Refining a nanobody against McjB

The target is a gammaproteobacterial protein containing the C-terminal domain of the microcin J25-processing protein McjB, and the sequence used may be just one domain of it. The site combines an exposed loop with neighboring helices and a short strand.

Target: MINLHEEAAWVRSKIESVVDKGWFYFGSDFPINACKHASMLFCYHLAQKGYSKPIYLVFGISKKRGGEVGHWWVESEGILVDITADQFNLIEDSELSYKIKTRRLYLPVYCVPTLNAPHHKVFELVPKELWAWNEDDVSEIYLDELSIFYSRLL

Starting nanobody: EVQLVESGGGLVQPGRSLTLSCAASGFTFNYYIMGWYRQAPGKQRELVAAILRSITEYADSVKGRFTISRDNAKNSIYLQMNSLRPEDTALYYCAINPASGGGIGSEDAADYWGQGTQVTVSS

The predicted pose of the binder on its target:
Amino acid sequence: MINLHEEAAWVRSKIESVVDKGWFYFGSDFPINACKHASMLFCYHLAQKGYSKPIYLVFGISKKRGGEVGHWWVESEGILVDITADQFNLIEDSELSYKIKTRRLYLPVYCVPTLNAPHHKVFELVPKELWAWNEDDVSEIYLDELSIFYSRLL
Amino acid sequence: EVQLVESGGGLVQPGRSLTLSCAASGFTFNYYIMGWYRQAPGKQRELVAAILRSITEYADSVKGRFTISRDNAKNSIYLQMNSLRPEDTALYYCAINPASGGGIGSEDAADYWGQGTQVTVSS
Repeated sequence: MINLHEEAAWVRSKIESVVDKGWFYFGSDFPINACKHASMLFCYHLAQKGYSKPIYLVFGISKKRGGEVGHWWVESEGILVDITADQFNLIEDSELSYKIKTRRLYLPVYCVPTLNAPHHKVFELVPKELWAWNEDDVSEIYLDELSIFYSRLL
Repeated sequence: EVQLVESGGGLVQPGRSLTLSCAASGFTFNYYIMGWYRQAPGKQRELVAAILRSITEYADSVKGRFTISRDNAKNSIYLQMNSLRPEDTALYYCAINPASGGGIGSEDAADYWGQGTQVTVSS
């Protein structure tokens, strides 16, 4: 039985252990601006572990004056998994929406039922449908880079 | 099992200081938010200070007067309360908040609560 929380914590911890090397898209400013890549890595990790349930890559936006803030995370079986939400504890207030700022602090690792996370109060989903993760939808170049990075974590 | 033990409350005069302590045990993850909540008589519970690693947040009513800190080796957090006012009178709780609905002022986000320690600021 695969424990989503344990796997999320493992992936997060492994990224943190190599941020000084600047591999893939994870540098010393991690978790800032890493949400899509971390979500993709987590989906890939679950697939490598033989996780058999649908995995959804989720994107939401939070509107602010003159723009919007986007964020990526993962959902599976009604569970929200996010290993970079704590970037919003670090990003300057001027770059954040009011909804994001007022819900600090954010956890480094979320693995909770979707309604128990702040995400539904902060972000509106884009697109409005959940899309199942599928490796075939990932560019070959990106997937090659991701798989090389992943092998270094093992 | 998670256990939270608060200490340091008491009766003090306005303008004085207190330090609250909370020792935590029974969890193995350092990714939790820890915080201090308070509940005054007849009021709803409110988050007044929170800390995750080195990042802190404070309620407007305590900014500049209260300081939250963490000692990772002792798995403990502290609340230094300076320039205490009668309106700071409350039962103060240490809590672990995994941020499921979080944010400063939240009443419903904590997963675990201590028993609380009473702070009374009175002449």

Residues are numbered sequentially along each chain, and all mutations are in the nanobody. Every structure and outcome here comes from computer prediction, with nothing measured at the bench. The starting design is the first lead.

What do Y31M, I33Y and G102D do together? In CDR1, Tyr31 rests on target Arg12, Pro108 and Val109 and hydrogen-bonds to target Glu16, while Ile33 lies against target Leu105 and Leu107. Gly102, in CDR3, grazes target Arg103. Computed binding drops sharply, leaving no reliable pose. Disrupted CDR1 contacts are a plausible cause, though the mutations cannot be separated.

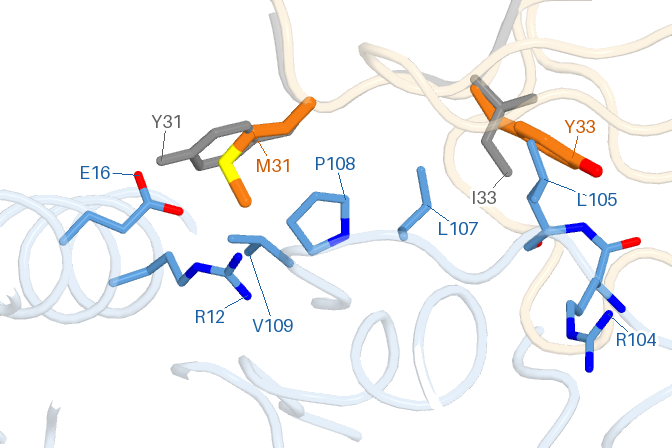
Y31M and I33Y are overlaid on the earlier pose near target Glu16 and Leu107, with old side chains gray, new ones orange and target residues blue. In every panel, a dashed line is a polar contact in that particular model; only those that persist from model to model count as bonds in the text.

How does I55R fare? Ile55, in CDR2, sits against target Leu90. The mutant is far less likely to bind, by the model, and cannot be placed with confidence. A long, charged side chain probably suits this hydrophobic contact poorly.

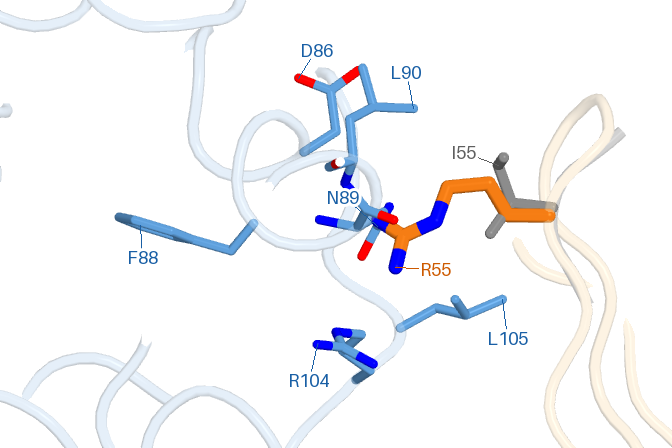
I55R is overlaid on the earlier pose near target Leu90 and Arg104.

What about I51L, L52V and G101S? In CDR2, Ile51 brushes target Leu105 and Leu52 leans on target Pro108. Gly101, in CDR3, just reaches target Asn116 and Lys121. This mutant is far inferior by the score, and its position is uncertain. Valine may be too short to reach the proline, but either other mutation could contribute.

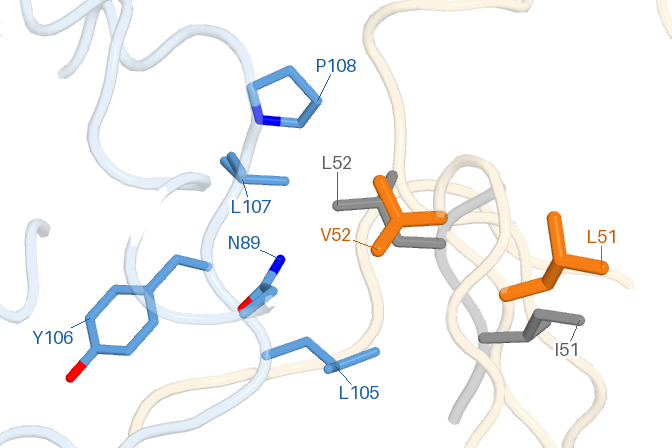
L52V and I51L are shown with target Leu105 and Pro108.

What follows from N97I, S100D and G103D in CDR3? The original contacts are all light: Asn97 with target Leu107, Ser100 with target Tyr110 and Asn116 through Pro118, and Gly103 with target Thr102 through Leu105. The modelled interface deteriorates badly, with no dependable pose. Such faint contacts do not explain the loss.

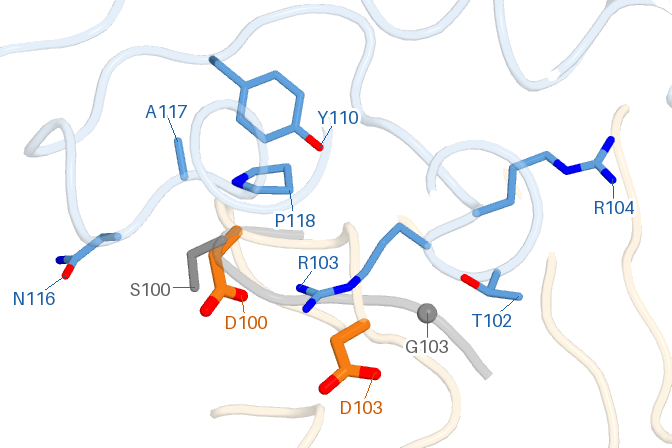
S100D and G103D are shown near target Arg103, Tyr110 and Asn116.

Does F29Y matter? Phe29, in CDR1, lies on His5 and Ala9 of a target helix. The mutation is expected to hurt greatly, and no trustworthy pose emerges. Tyrosine adds only a hydroxyl, so this spot may lack the room or a polar partner for it.

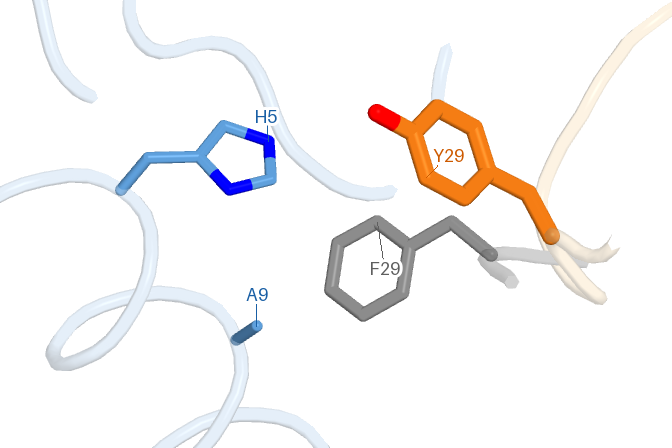
F29Y is shown beside target His5 and Ala9.

What happens with A99Q, G102A and G105S in CDR3? Ala99 makes a backbone hydrogen bond to target Tyr110, Gly102 grazes target Arg103, and Gly105 has no lasting contact. Computed binding goes up, and this mutant becomes the current lead. Gln99 only brushes target Asn116, while Ala102 and Ser105 have no steady partners. The pose shifts: binder Ser100 gains a hydrogen bond to the backbone of target Arg104 as binder Ile104 loses its own. The benefit may come from reshaping CDR3 as a whole.

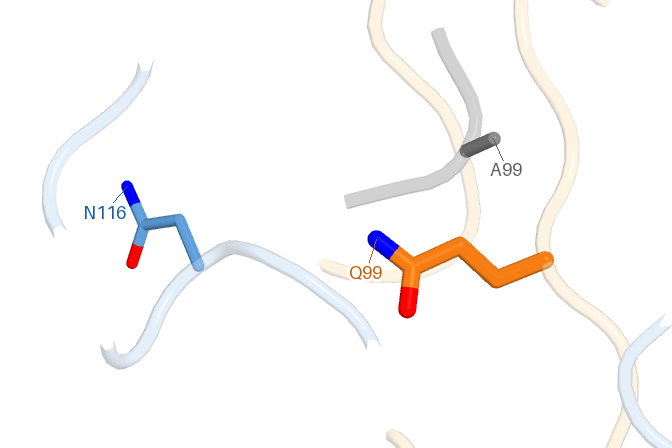
A99Q is shown near target Asn116, with the old binder overlaid on the new pose.

What is the effect of S100Y? Ser100 now presses against target Arg103, hydrogen-bonds to it through its own backbone, and also bonds to the backbone of target Arg104. By the model, the mutant is much less likely to bind and has no clear placement. A bulky ring probably cannot fit where serine approaches so closely.

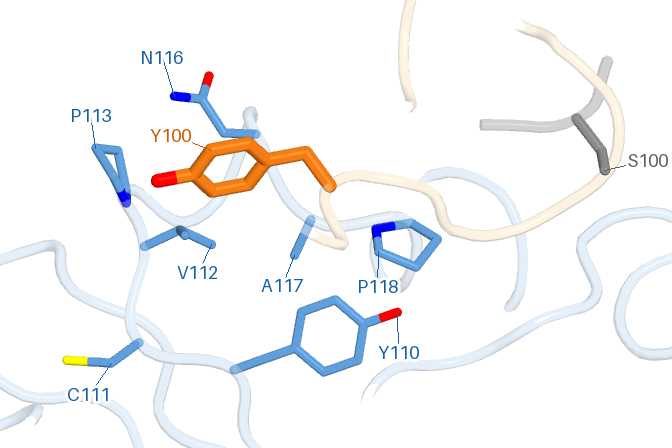
S100Y is overlaid on the earlier pose near target Tyr110 and Asn116.

How do E57M, N97V and P98I compare with the current lead? Glu57, in CDR2, packs against target Arg104 and Leu105 and forms a salt bridge with that arginine. In CDR3, Asn97 rests on target Leu107 and Pro98 has no steady partner. The modelled interface improves, and these mutations are carried forward. Met57 keeps the packing without the bridge, Val97 skims target Leu107, and Ile98 brushes target His5, Leu107 and Val109. Binder Tyr31 gains contact with target Ala9 and a hydrogen bond to the backbone of target Ser13, and binder Gln99 meets target His5. Binder Ala50 leaves target Leu105, and binder Ser100 loses its bond to target Arg104. Nonpolar side chains may better match the largely hydrophobic target loop, though no single mutation can be credited.

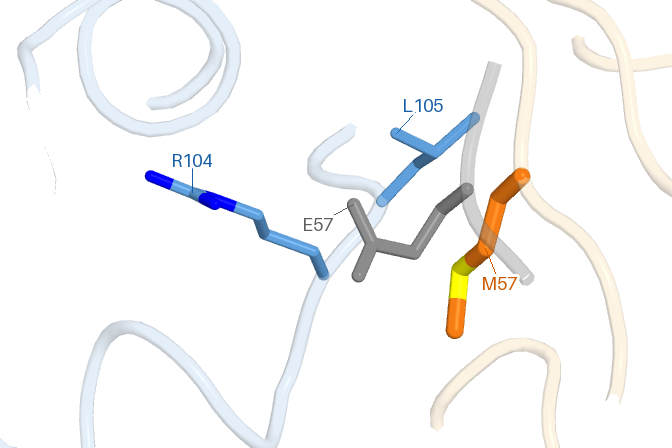
E57M is shown with target Arg104 and Leu105.

What comes of Y31F, L52F and I98A? Tyr31 spans the target's helix and loop, hydrogen-bonding to target Ser13 and Glu16. Leu52 rests on target Pro108, and Ile98 has only its light contacts. Computed binding falls steeply, and the pose becomes unreliable. The missing hydroxyl, extra bulk at 52 or smaller side chain at 98 could each be responsible.

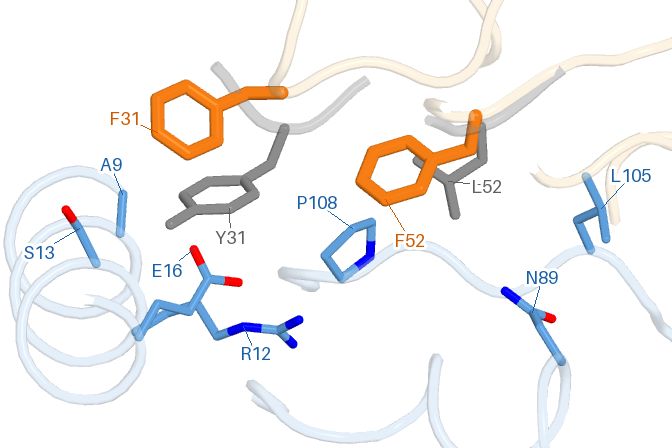
Y31F and L52F are overlaid on the earlier pose near target Ser13, Glu16 and Pro108.

What does G103D do alone? Gly103 has no lasting target contact in the current lead. The mutant is superior by the score and takes over as lead. Binder Asp103 packs against target Arg103, where opposite charges may help, although no salt bridge is seen. The same mutation was part of an earlier losing combination, so a group's result need not apply to each member in another background.

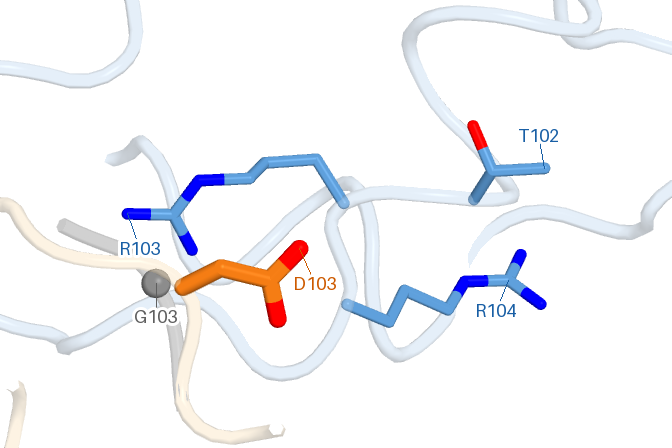
G103D is shown with target Thr102, Arg103 and Arg104.

Does Q99S change the picture? Gln99 now lies against target His5 and hydrogen-bonds to it. Computed binding is about the same, and the current lead keeps glutamine. Ser99 only grazes target His5 and Val112, suggesting that the hydrogen bond is dispensable.

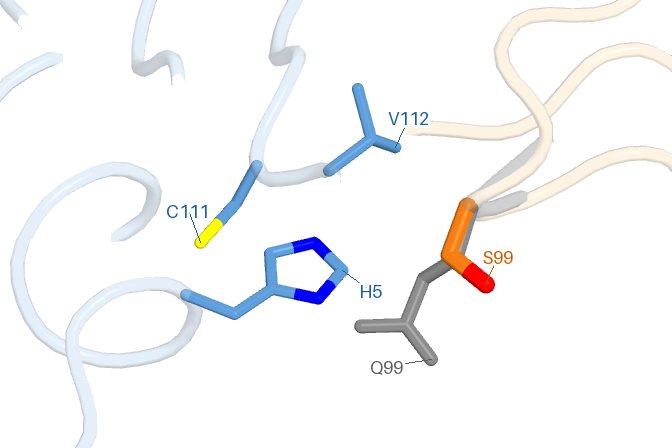
Q99S is shown near target His5 and Val112.

How do Y32W, I98M and D103E fare? Tyr32, in CDR1, brushes target Leu107, Ile98 skims target His5, Leu107 and Val109, and Asp103 rests on target Arg103. The modelled interface deteriorates severely. Glu103 adds a salt bridge to that arginine, but Trp32 has no steady contact, Met98 no longer reaches target His5, and binder Gln99 loses its hydrogen bond there. The changes at 32 and 98 may disturb how the binder's loops sit.

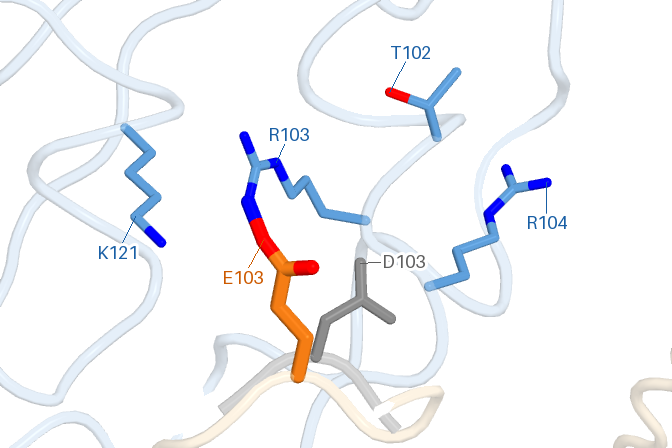
D103E is shown near target Arg103 and Lys121.

What about I98V, D103F and I104L? Ile98 and Asp103 start with those same contacts, and Ile104 lies on target Arg104 and Leu105. The mutant is inferior by the score. Val98 keeps the light contacts and Phe103 spreads over target Arg103, Pro118 and Lys121, but Leu104 retains only target Leu105. Losing the negative charge or isoleucine's fit may outweigh the added packing.

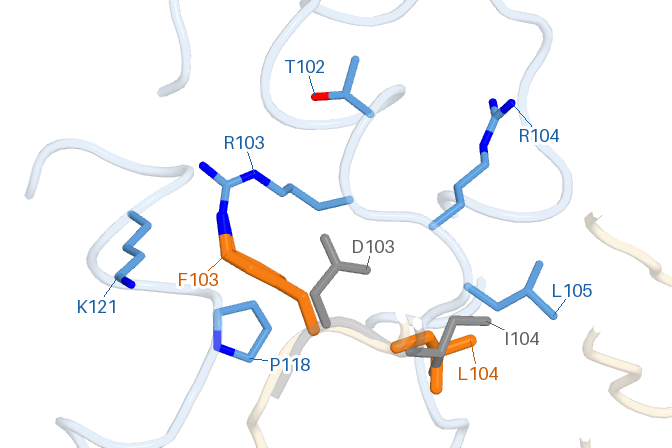
D103F and I104L are shown with target Arg103, Leu105 and Pro118.

Where do Y31F, I33L and I104L take the design? Tyr31 holds its packing and its bonds to target Ser13 and Glu16, Ile33 covers target Leu105 and Leu107, and Ile104 covers target Arg104 and Leu105. The combination is expected to hurt. Phe31 keeps most of the packing but loses the hydrogen bonds, and each new leucine packs only against target Leu105. Binder Gln99 gains a hydrogen bond to the backbone of target Cys111, apparently too little to compensate.

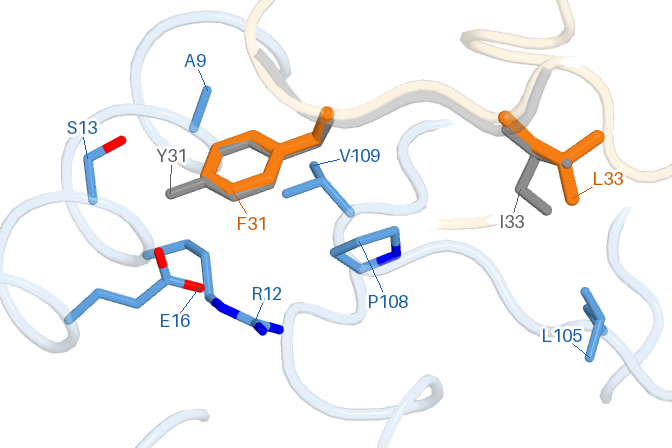
Y31F and I33L are shown with target Ser13, Glu16 and Leu105.

What results from Y32F, L52Y and I98V? Tyr32 grazes target Leu107, Leu52 sits on target Pro108, and Ile98 brushes target His5, Leu107 and Val109. Computed binding goes far down. The pose shifts, with Tyr52 hydrogen-bonding to target Asp86 and also meeting target Asn89, Leu90 and Leu105. Phe32 grazes target Pro108, and Val98 pairs backbones with target Val109. Binder Tyr31 picks up target Phe30 but loses target Ala9 and its bonds to target Ser13 and Glu16. The new contacts probably cannot make up for displacing this anchor.

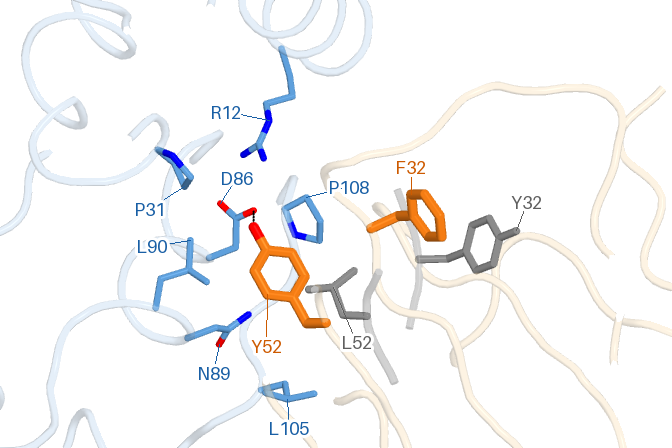
L52Y and Y32F are shown with target Asp86, Leu90 and Pro108.

What does D103E do alone? Asp103 lies against target Arg103. The mutant is roughly level by the score, so the current lead stays. Glu103 forms salt bridges with target Arg103 and Lys121, while binder Gln99 loses its hold on target His5. Exposed salt bridges may add little here. The result also points to Y32W or I98M, perhaps in combination with glutamate, in the earlier severe loss.

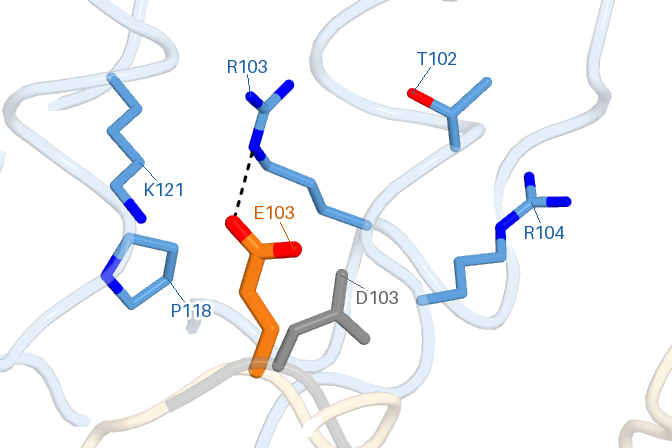
D103E is shown with target Arg103, Pro118 and Lys121.

The best design overall carries E57M, N97V, P98I, A99Q, G102A, G103D and G105S. It is far superior to the start by the score, and its interface is predicted with confidence.

Final nanobody: EVQLVESGGGLVQPGRSLTLSCAASGFTFNYYIMGWYRQAPGKQRELVAAILRSITMYADSVKGRFTISRDNAKNSIYLQMNSLRPEDTALYYCAIVIQSGADISSEDAADYWGQGTQVTVSS

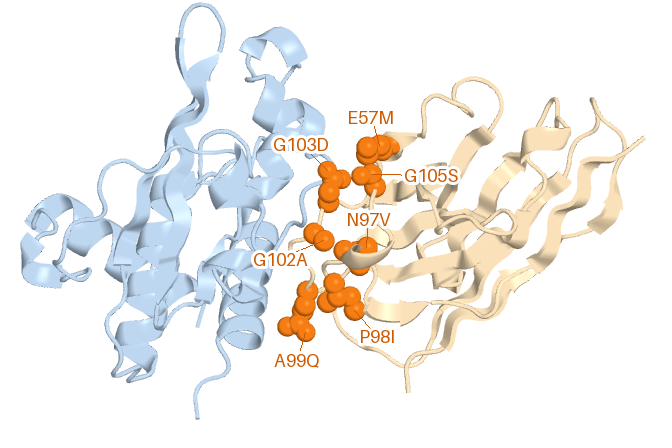
The final complex has the target in pale blue, the binder in pale orange and side chains that differ from the start as orange spheres.

The predictions favor a binder that covers the target's loop with nonpolar side chains: Ile33 on target Leu105 and Leu107, Leu52 on target Pro108, Val97 at target Leu107, and Met57 and Ile104 on target Arg104 and Leu105. On the helices, they favor Phe29 at target His5, Ile55 at target Leu90, Arg53 paired with target Glu16, and Tyr31 hydrogen-bonded to target Ser13 and Glu16. Binder position 103 suits either acidic residue beside target Arg103, and position 99 accepts glutamine or serine.

They disfavor tyrosine at binder position 29 or 100 and arginine at 55. Replacing binder Tyr31, Tyr32, Ile33, Leu52 or Ile104 also looks risky, even with similar side chains, although that evidence comes only from combined mutations.